# Changing a nanobody's interface with the chaperone FliS

The target was the flagellar secretion chaperone FliS from Gammaproteobacteria: MFTEESGFDAYQQVDVEAQAAAASPYQLVLMLIEGFLDTLTRAEGHMEAKRFKEKGEAIARCLDIIGGLNSALDMERGGEMAEQMNRLYDFCSLRLFEASTGNDATKLAEVREVMTNIQEGWKNFGVAHGNN

The starting binder was a nanobody of 113 residues: QVQLVESGGGLVQPGRSLRLSCAASGYNVRHRIMAWYRQAPGKQRELVASITSRGSTNYADSVKGRFTISRDNGKNTVYLQMNSLKPEDTAVYYCNVNMRRYWGQGTQVTVSS

Folding the sequences together gives this model.
Amino acid sequence: MFTEESGFDAYQQVDVEAQAAAASPYQLVLMLIEGFLDTLTRAEGHMEAKRFKEKGEAIARCLDIIGGLNSALDMERGGEMAEQMNRLYDFCSLRLFEASTGNDATKLAEVREVMTNIQEGWKNFGVAHGNN
Amino acid sequence: QVQLVESGGGLVQPGRSLRLSCAASGYNVRHRIMAWYRQAPGKQRELVASITSRGSTNYADSVKGRFTISRDNGKNTVYLQMNSLKPEDTAVYYCNVNMRRYWGQGTQVTVSS
């Protein structure tokens, strides 16, 4: 099906879905955020090195992960927290799109800040609620 | 995996309208940014319009006010309503999900007297 696409993306999509099947909801979110931040780091490096094809592929991967995080939200039971998370994920998606089309590293830095804050908050939530 | 099938193109006279559709399969488009691009002969593919999962839109200056992007997540489909078509809009139109590197065949739009 995929043309001009590296096999890397297909592997990662399948791997993420398999991990989601095995992990608790808490662990799934943490794994997705960690994978996002790792991939964002690669995108930042590619952009700095002017490897624009690789940068675009990494940003597309980041967008896929954000889509997965958004899909995992329990909008019916998560209340205002889930709504706020949905808005933050949508903001990050827009900034990633803009960063890629404009080769604008400042927008990647904005996304990193938001996602790092989300990661920290999620870890604190897990500690407070005994998810260790 | 992801398949994107564009349709709705055709040959039309200037000033007329067309509505393009892009049906996605293999992935749910609900939480993904969707976009339309176009490529005229001998030119690079250019962004025409984009729409976020929450409905925020952006448009190229050349189509602003004439084109409207929309989405129907229930049908896993994105649309481009193209009004007041001009010969300069002649191109193959492609849809795209989350800036993925997959491009379908596109749909030809030709605006000619």

The site lay on the target's helices. Target residues Leu63 and Phe97 formed a hydrophobic patch, which binder residues Ile33 in CDR1 and Met99 in CDR3 both touched. The binder's CDR2 loop made hydrogen bonds to a more polar region, around the target's Asn86 and Asp90. Residues are numbered sequentially along each chain, not by an antibody scheme.

All structures and shifts in binding described here were computed, and none was measured.

## 1. R54Y

The prediction for R54Y was that binding went sharply down. In CDR2, the binder's Arg54 had hydrogen-bonded to target Asn86, rested against target Arg87 and Asp90, and made a backbone hydrogen bond to the latter. With tyrosine, the binder could not be placed reliably. A rigid ring may have fitted poorly where a flexible chain had lain, and arginine stayed.

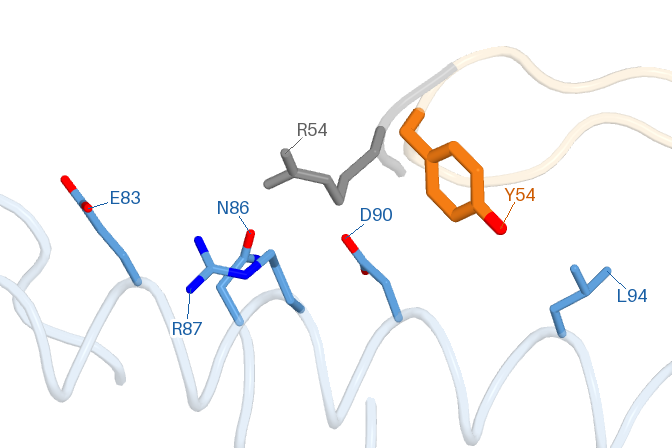
R54Y is shown near target Asn86, Arg87 and Asp90, with the old side chain gray, the new one orange and target residues blue. Dashes in these pictures mark polar contacts in a single prediction; only those that persist from model to model count as bonds in the text.

## 2. S53K

With S53K introduced, the computed verdict was impaired binding. The binder's Ser53 had held target Asp90 through backbone and side-chain hydrogen bonds. Lysine formed a salt bridge to that aspartate and a hydrogen bond to target Asn86, but the binder shifted, and its Thr52 lost contact with target Asp90 and Leu94. The new charge pair apparently did not repay the disturbance to CDR2, and the change was dropped.

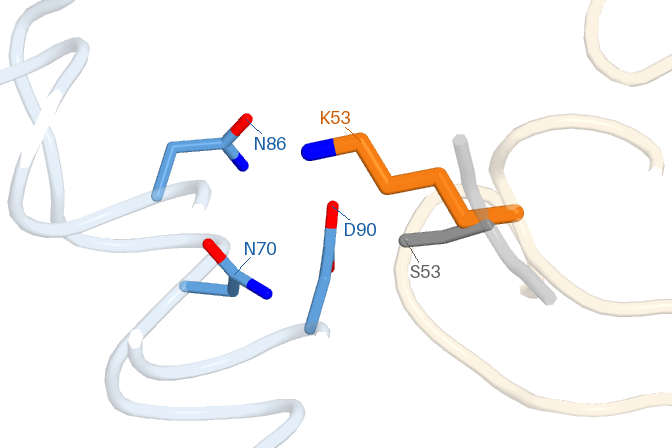
S53K is shown with target Asn70, Asn86 and Asp90.

## 3. S50I

The modelled binding call for S50I was a loss. The binder's framework residue Ser50 lay against target Phe97, as did the isoleucine. The binder moved, however, so that its Ala35 left that ring while its Asn58 gained a hydrogen bond to target Glu98. Although isoleucine suits an aromatic neighbour chemically, there may have been too little room for it. Serine was retained.

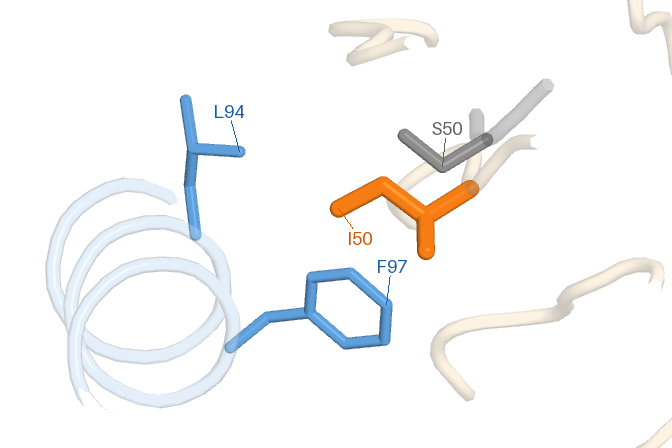
S50I appears beside target Leu94 and Phe97.

## 4. M99I

M99I was expected to leave the nanobody binding less tightly. The binder's Met99 had spanned target Leu63, Phe97 and Ser100, whereas isoleucine reached only the first two. The binder shifted, gaining a hydrogen bond to the backbone of target Gly67 but losing two to target Asp90. A shorter, branched chain probably could not match methionine's reach, and the mutant was set aside.

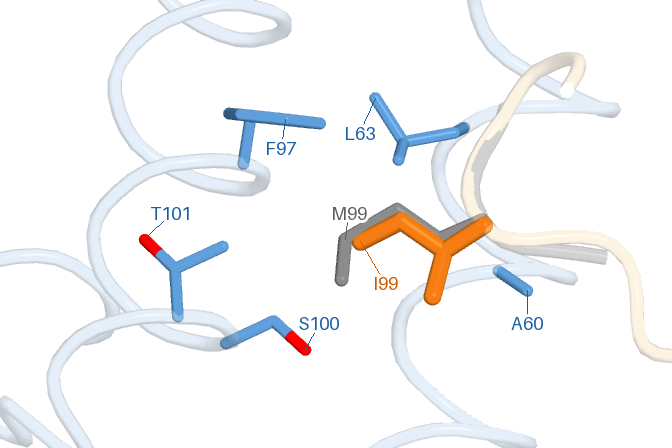
M99I is drawn among target Leu63, Phe97 and Ser100.

## 5. N98F

Introducing N98F greatly decreased the predicted affinity. In CDR3, the binder's Asn98 had touched target Leu63 and hydrogen-bonded to its backbone. A phenyl ring cannot make that bond and needs more space, either of which could have mattered, but no dependable structure emerged to tell them apart. The starting sequence remained the best design so far.

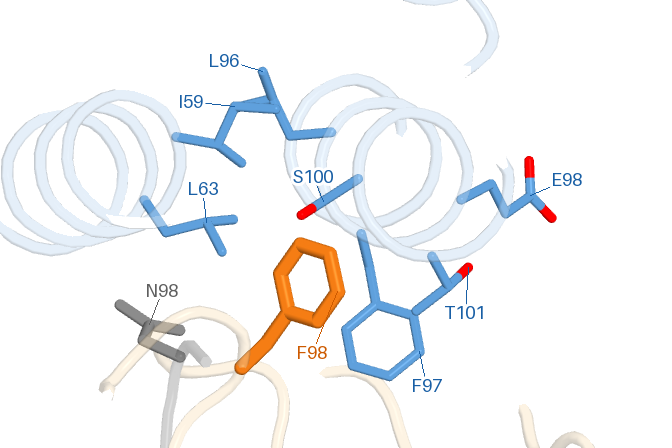
The N98F mutant is laid onto the earlier design's pose, near target Leu63, Phe97 and Ser100.

## 6. Y102F

For Y102F, predicted binding was essentially flat. The binder's Tyr102, in CDR3, only grazed target Phe2, and phenylalanine only grazed target Glu5. So peripheral a hydroxyl group seemed to contribute little. Binder Ser53 lost one hydrogen bond to target Asp90 without evident cost. The change was not kept.

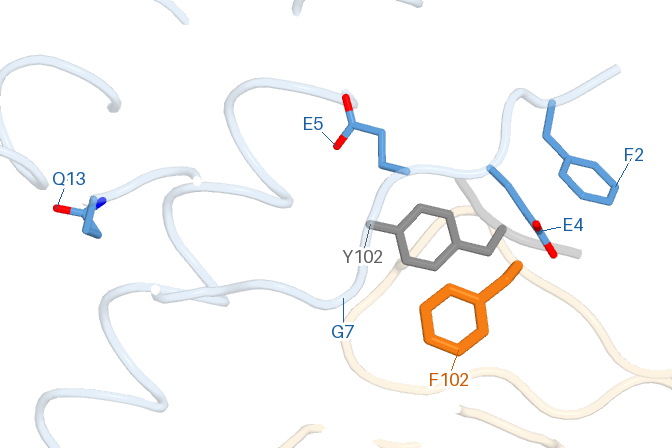
Y102F is shown with target Phe2, Glu4 and Glu5.

## 7. I33L

When I33L was introduced, the computed verdict was improved binding. The binder's Ile33 had touched target Leu63 and Phe97, while leucine touched only Phe97. That ring also gained binder Asn58 as a neighbour and lost binder Ala35. Moving the side chain's branch outward may have improved the fit around the ring, though the contacts alone did not explain the gain. This mutant became the best design so far.

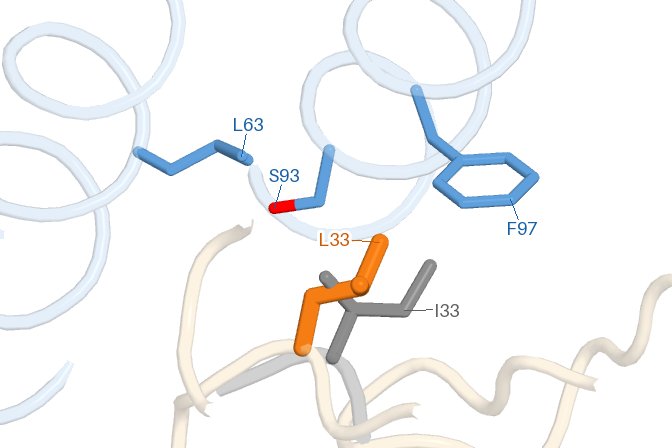
I33L appears beside target Leu63, Ser93 and Phe97.

## 8. M99L

The modelled binding call for M99L was a large loss. Leucine at binder position 99 kept target Leu63 and Phe97 and added target Ala60, but, like isoleucine, it missed target Ser100. Extra packing by binder Leu33 and Thr52 did not compensate. This suggested that the position needed methionine's long, unbranched shape as well as its hydrophobicity, and methionine stayed.

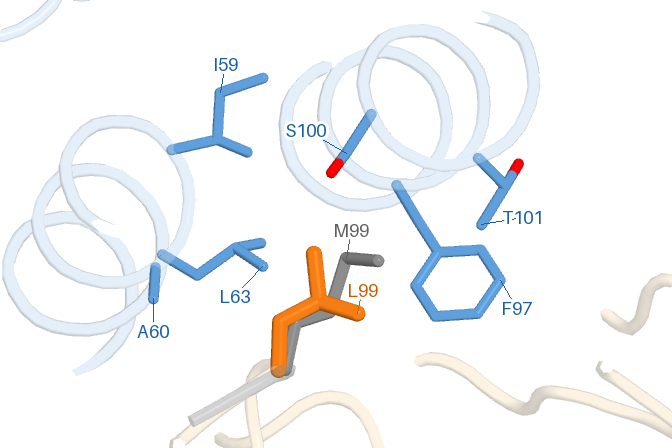
M99L is drawn among target Ala60, Leu63, Phe97 and Ser100.

## 9. R54L and R101D

Together, R54L and R101D were expected to leave the nanobody binding more tightly. Leucine at binder position 54 gave up arginine's salt bridge to target Glu83 and hydrogen bond to target Asn86. It kept the packing against target Asn86, Arg87 and Asp90 and the backbone bond, and it placed no positive charge beside Arg87.

In CDR3, binder Arg101 had lain against target Glu57 and the like-charged target Lys53. Aspartate left both, but came near another like charge, target Glu5. Relief of repulsion between positive groups could have helped at either position, and neither change was tested alone. Both were carried forward.

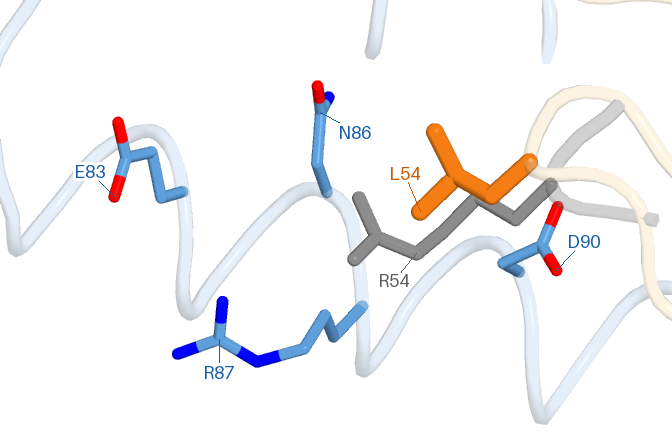
R54L is shown with target Glu83, Asn86, Arg87 and Asp90.

## 10. M99F

The prediction for M99F was that binding fell steeply. Binder Met99 had still bridged target Leu63, Phe97 and Ser100, but the mutant had no trustworthy placement. A broad, stiff ring was presumably unable to follow methionine's path between those residues. The change was discarded.

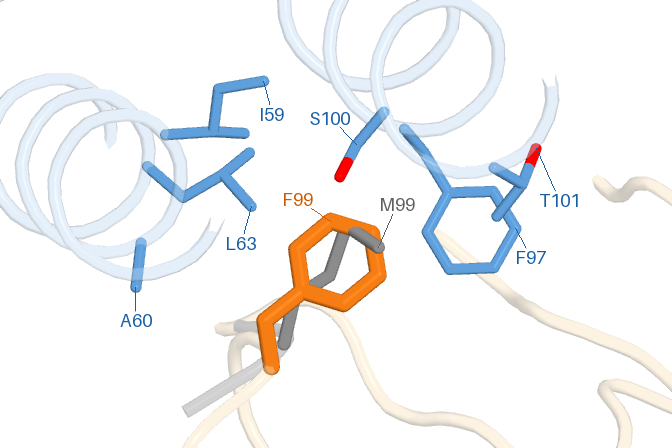
M99F appears among target Leu63, Phe97 and Ser100.

## 11. L54K

With L54K, the computed verdict was severely impaired binding. Lysine reproduced the contacts of binder Leu54 with target Asn86, Arg87 and Asp90, and binder Ser53 and Asn98 even gained hydrogen bonds. The contacts therefore did not account for the result, although returning a positive charge to the vicinity of target Arg87 was a plausible cost. Leucine was retained.

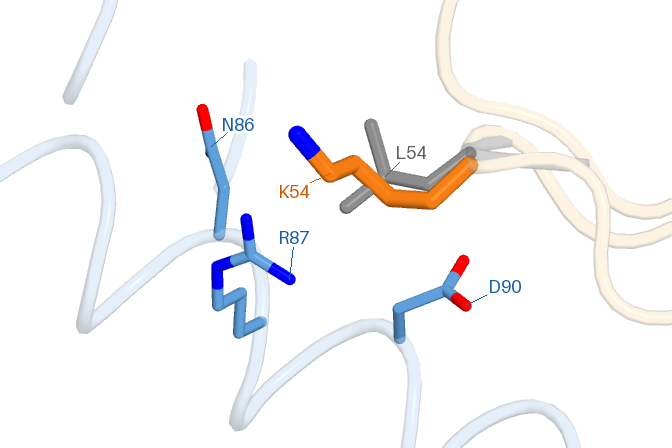
L54K is drawn beside target Asn86, Arg87 and Asp90.

## 12. N98F

The modelled binding call for N98F, now made in the design carrying I33L, R54L and R101D, was a large loss. Here binder Asn98 had touched target Leu63 and hydrogen-bonded to target Asp64. Once again the mutant could not be positioned with confidence. The same result in both backgrounds suggested a place for a small polar group, and asparagine stayed.

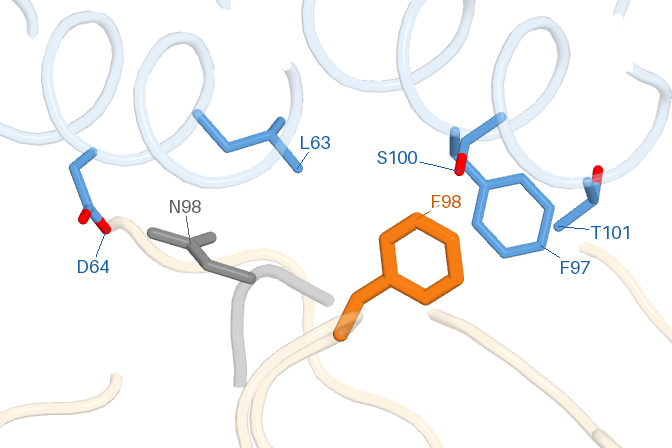
N98F is shown with target Leu63, Asp64 and Phe97.

## 13. N58Q

N58Q was expected to leave the nanobody binding about as tightly as before. In CDR2, binder Asn58 had leaned on target Phe97. The longer glutamine instead touched target Leu94 and hydrogen-bonded to target Glu98. The exchange appeared to be roughly even, and it was not adopted.

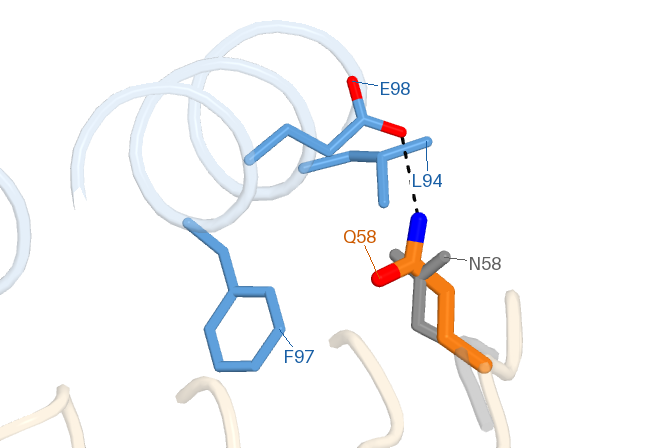
N58Q appears near target Leu94, Phe97 and Glu98.

## 14. H31N and L54H

Introducing H31N and L54H greatly decreased the predicted affinity. In CDR1, binder His31 had rested on target Asn70 and Ser71 and hydrogen-bonded to target Asp74. Asparagine touched target Gly67 and Asn70 and bonded to Ser71 instead. Histidine at binder position 54 lost leucine's contact with target Arg87.

Elsewhere, binder Arg30 lost its salt bridge to target Asp74, and a hydrogen bond to target Asp90 passed from binder Ser53 to Ser56. This mutant alone could not apportion the damage, and neither change was kept.

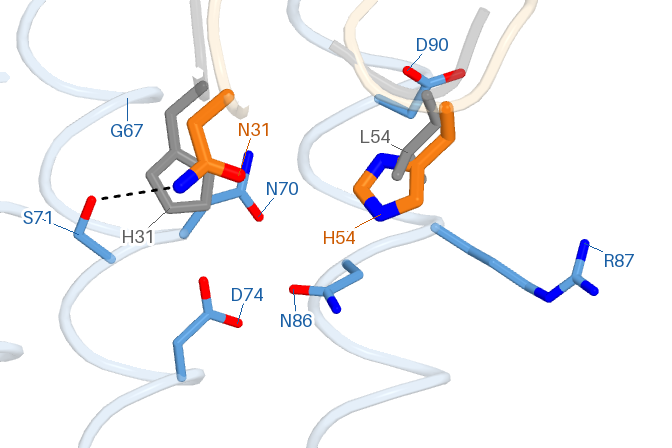
H31N and L54H are shown with target Asn70, Ser71, Asp74, Asn86, Arg87 and Asp90.

## 15. L54H

For L54H alone, predicted binding was sharply down. Binder His54 kept the packing against target Asn86 and Asp90 and the backbone bond, but no longer touched target Arg87. Its polar ring probably covered this surface less well than leucine, which stayed. L54H was thus sufficient for a large loss, leaving the effect of H31N unknown.

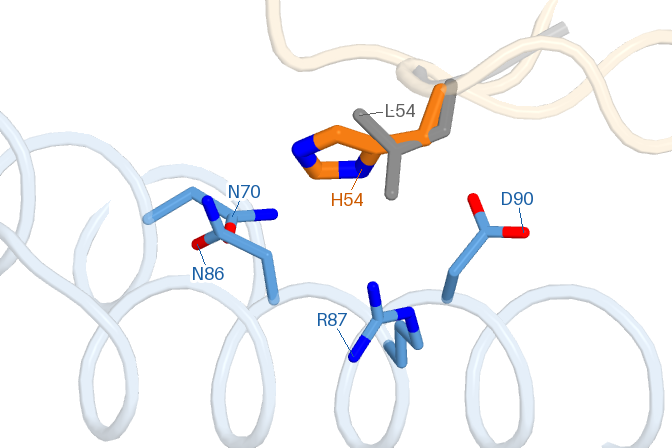
L54H is drawn near target Asn86, Arg87 and Asp90.

## 16. R30P

When R30P was introduced, the computed verdict was weaker binding. Binder Arg30, in CDR1, had formed a salt bridge with target Asp74, whereas proline made no lasting contact. Binder Arg32 settled against target Gly67, but this apparently did not replace the charge pair. Proline may also have constrained the loop. The change was rejected.

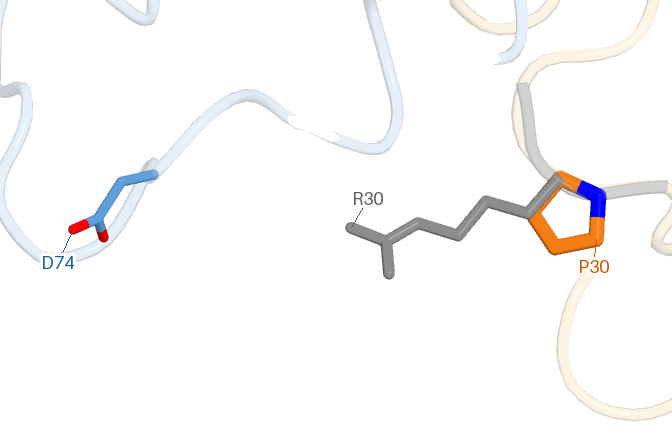
R30P is shown with target Asp74.

## 17. L54T

The modelled binding call for L54T was a large loss. Threonine at binder position 54 added a hydrogen bond to target Asp90, but lost leucine's packing against target Asn86 and Arg87, and the binder shifted. Covering that surface seemed to be worth more than an extra polar bond, and leucine remained.

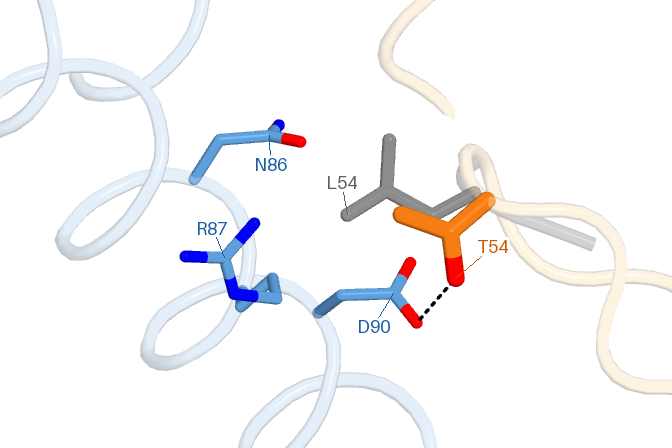
L54T appears beside target Asn86, Arg87 and Asp90.

## 18. S53E

S53E was expected to leave the nanobody binding more tightly. Binder Glu53 preserved serine's backbone hydrogen bond to target Asp90 and reached out to form hydrogen bonds with target Asn70 and Asn86. Binder Ser56 also came to rest on target Leu94. These gains apparently outweighed the like charge of nearby Asp90, and they came without the shift seen with lysine. The change was kept.

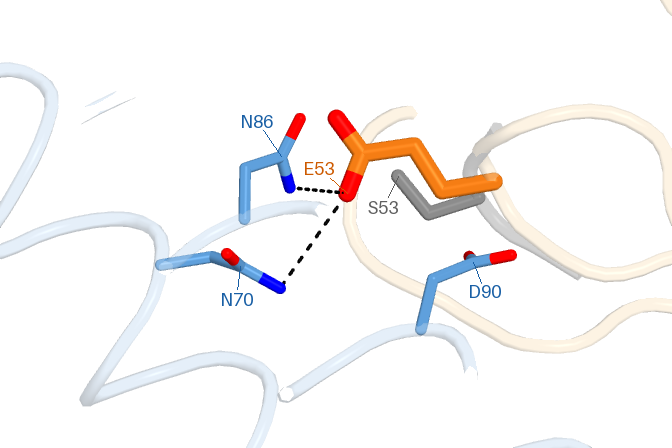
S53E is drawn with target Asn70, Asn86 and Asp90.

## The final design and what FliS wants from a binder

The best design overall carried I33L, S53E, R54L and R101D: QVQLVESGGGLVQPGRSLRLSCAASGYNVRHRLMAWYRQAPGKQRELVASITELGSTNYADSVKGRFTISRDNGKNTVYLQMNSLKPEDTAVYYCNVNMRDYWGQGTQVTVSS

It was predicted to bind far better than the starting nanobody, and its interface was modelled with confidence.

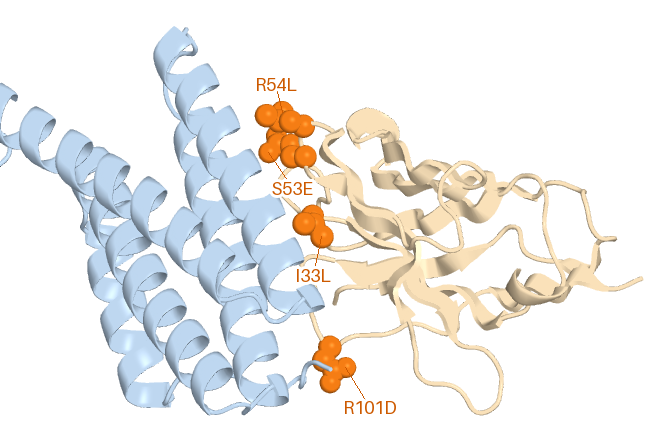
The whole final complex is shown with the target pale blue, the binder pale orange and the side chains that differ from the start as orange spheres.

At the hydrophobic patch around target Leu63 and Phe97, the predictions favored particular shapes over added bulk. The binder did best with leucine at 33, a small serine at 50, a hydrogen-bonding asparagine at 98 and methionine at 99, the only residue tried there that was seen to reach target Ser100.

Around target Asn86, Arg87 and Asp90, they favored a CDR2 loop that kept its hydrogen bonds to Asp90, with glutamate at binder position 53 to reach the target's asparagines and an uncharged, aliphatic leucine at 54. They also favored keeping binder Arg30 opposite target Asp74. Conservative changes at binder positions 58 and 102 made little difference, and the separate value of binder Asp101 remained unknown.

The changes to avoid in the binder, according to the predictions, were aromatic rings at 54, 98 and 99, branched chains at 50 and 99, lysine at 53 or 54, threonine at 54 and proline at 30. A new hydrogen bond or salt bridge did not improve predicted binding when the binder moved and gave up existing packing.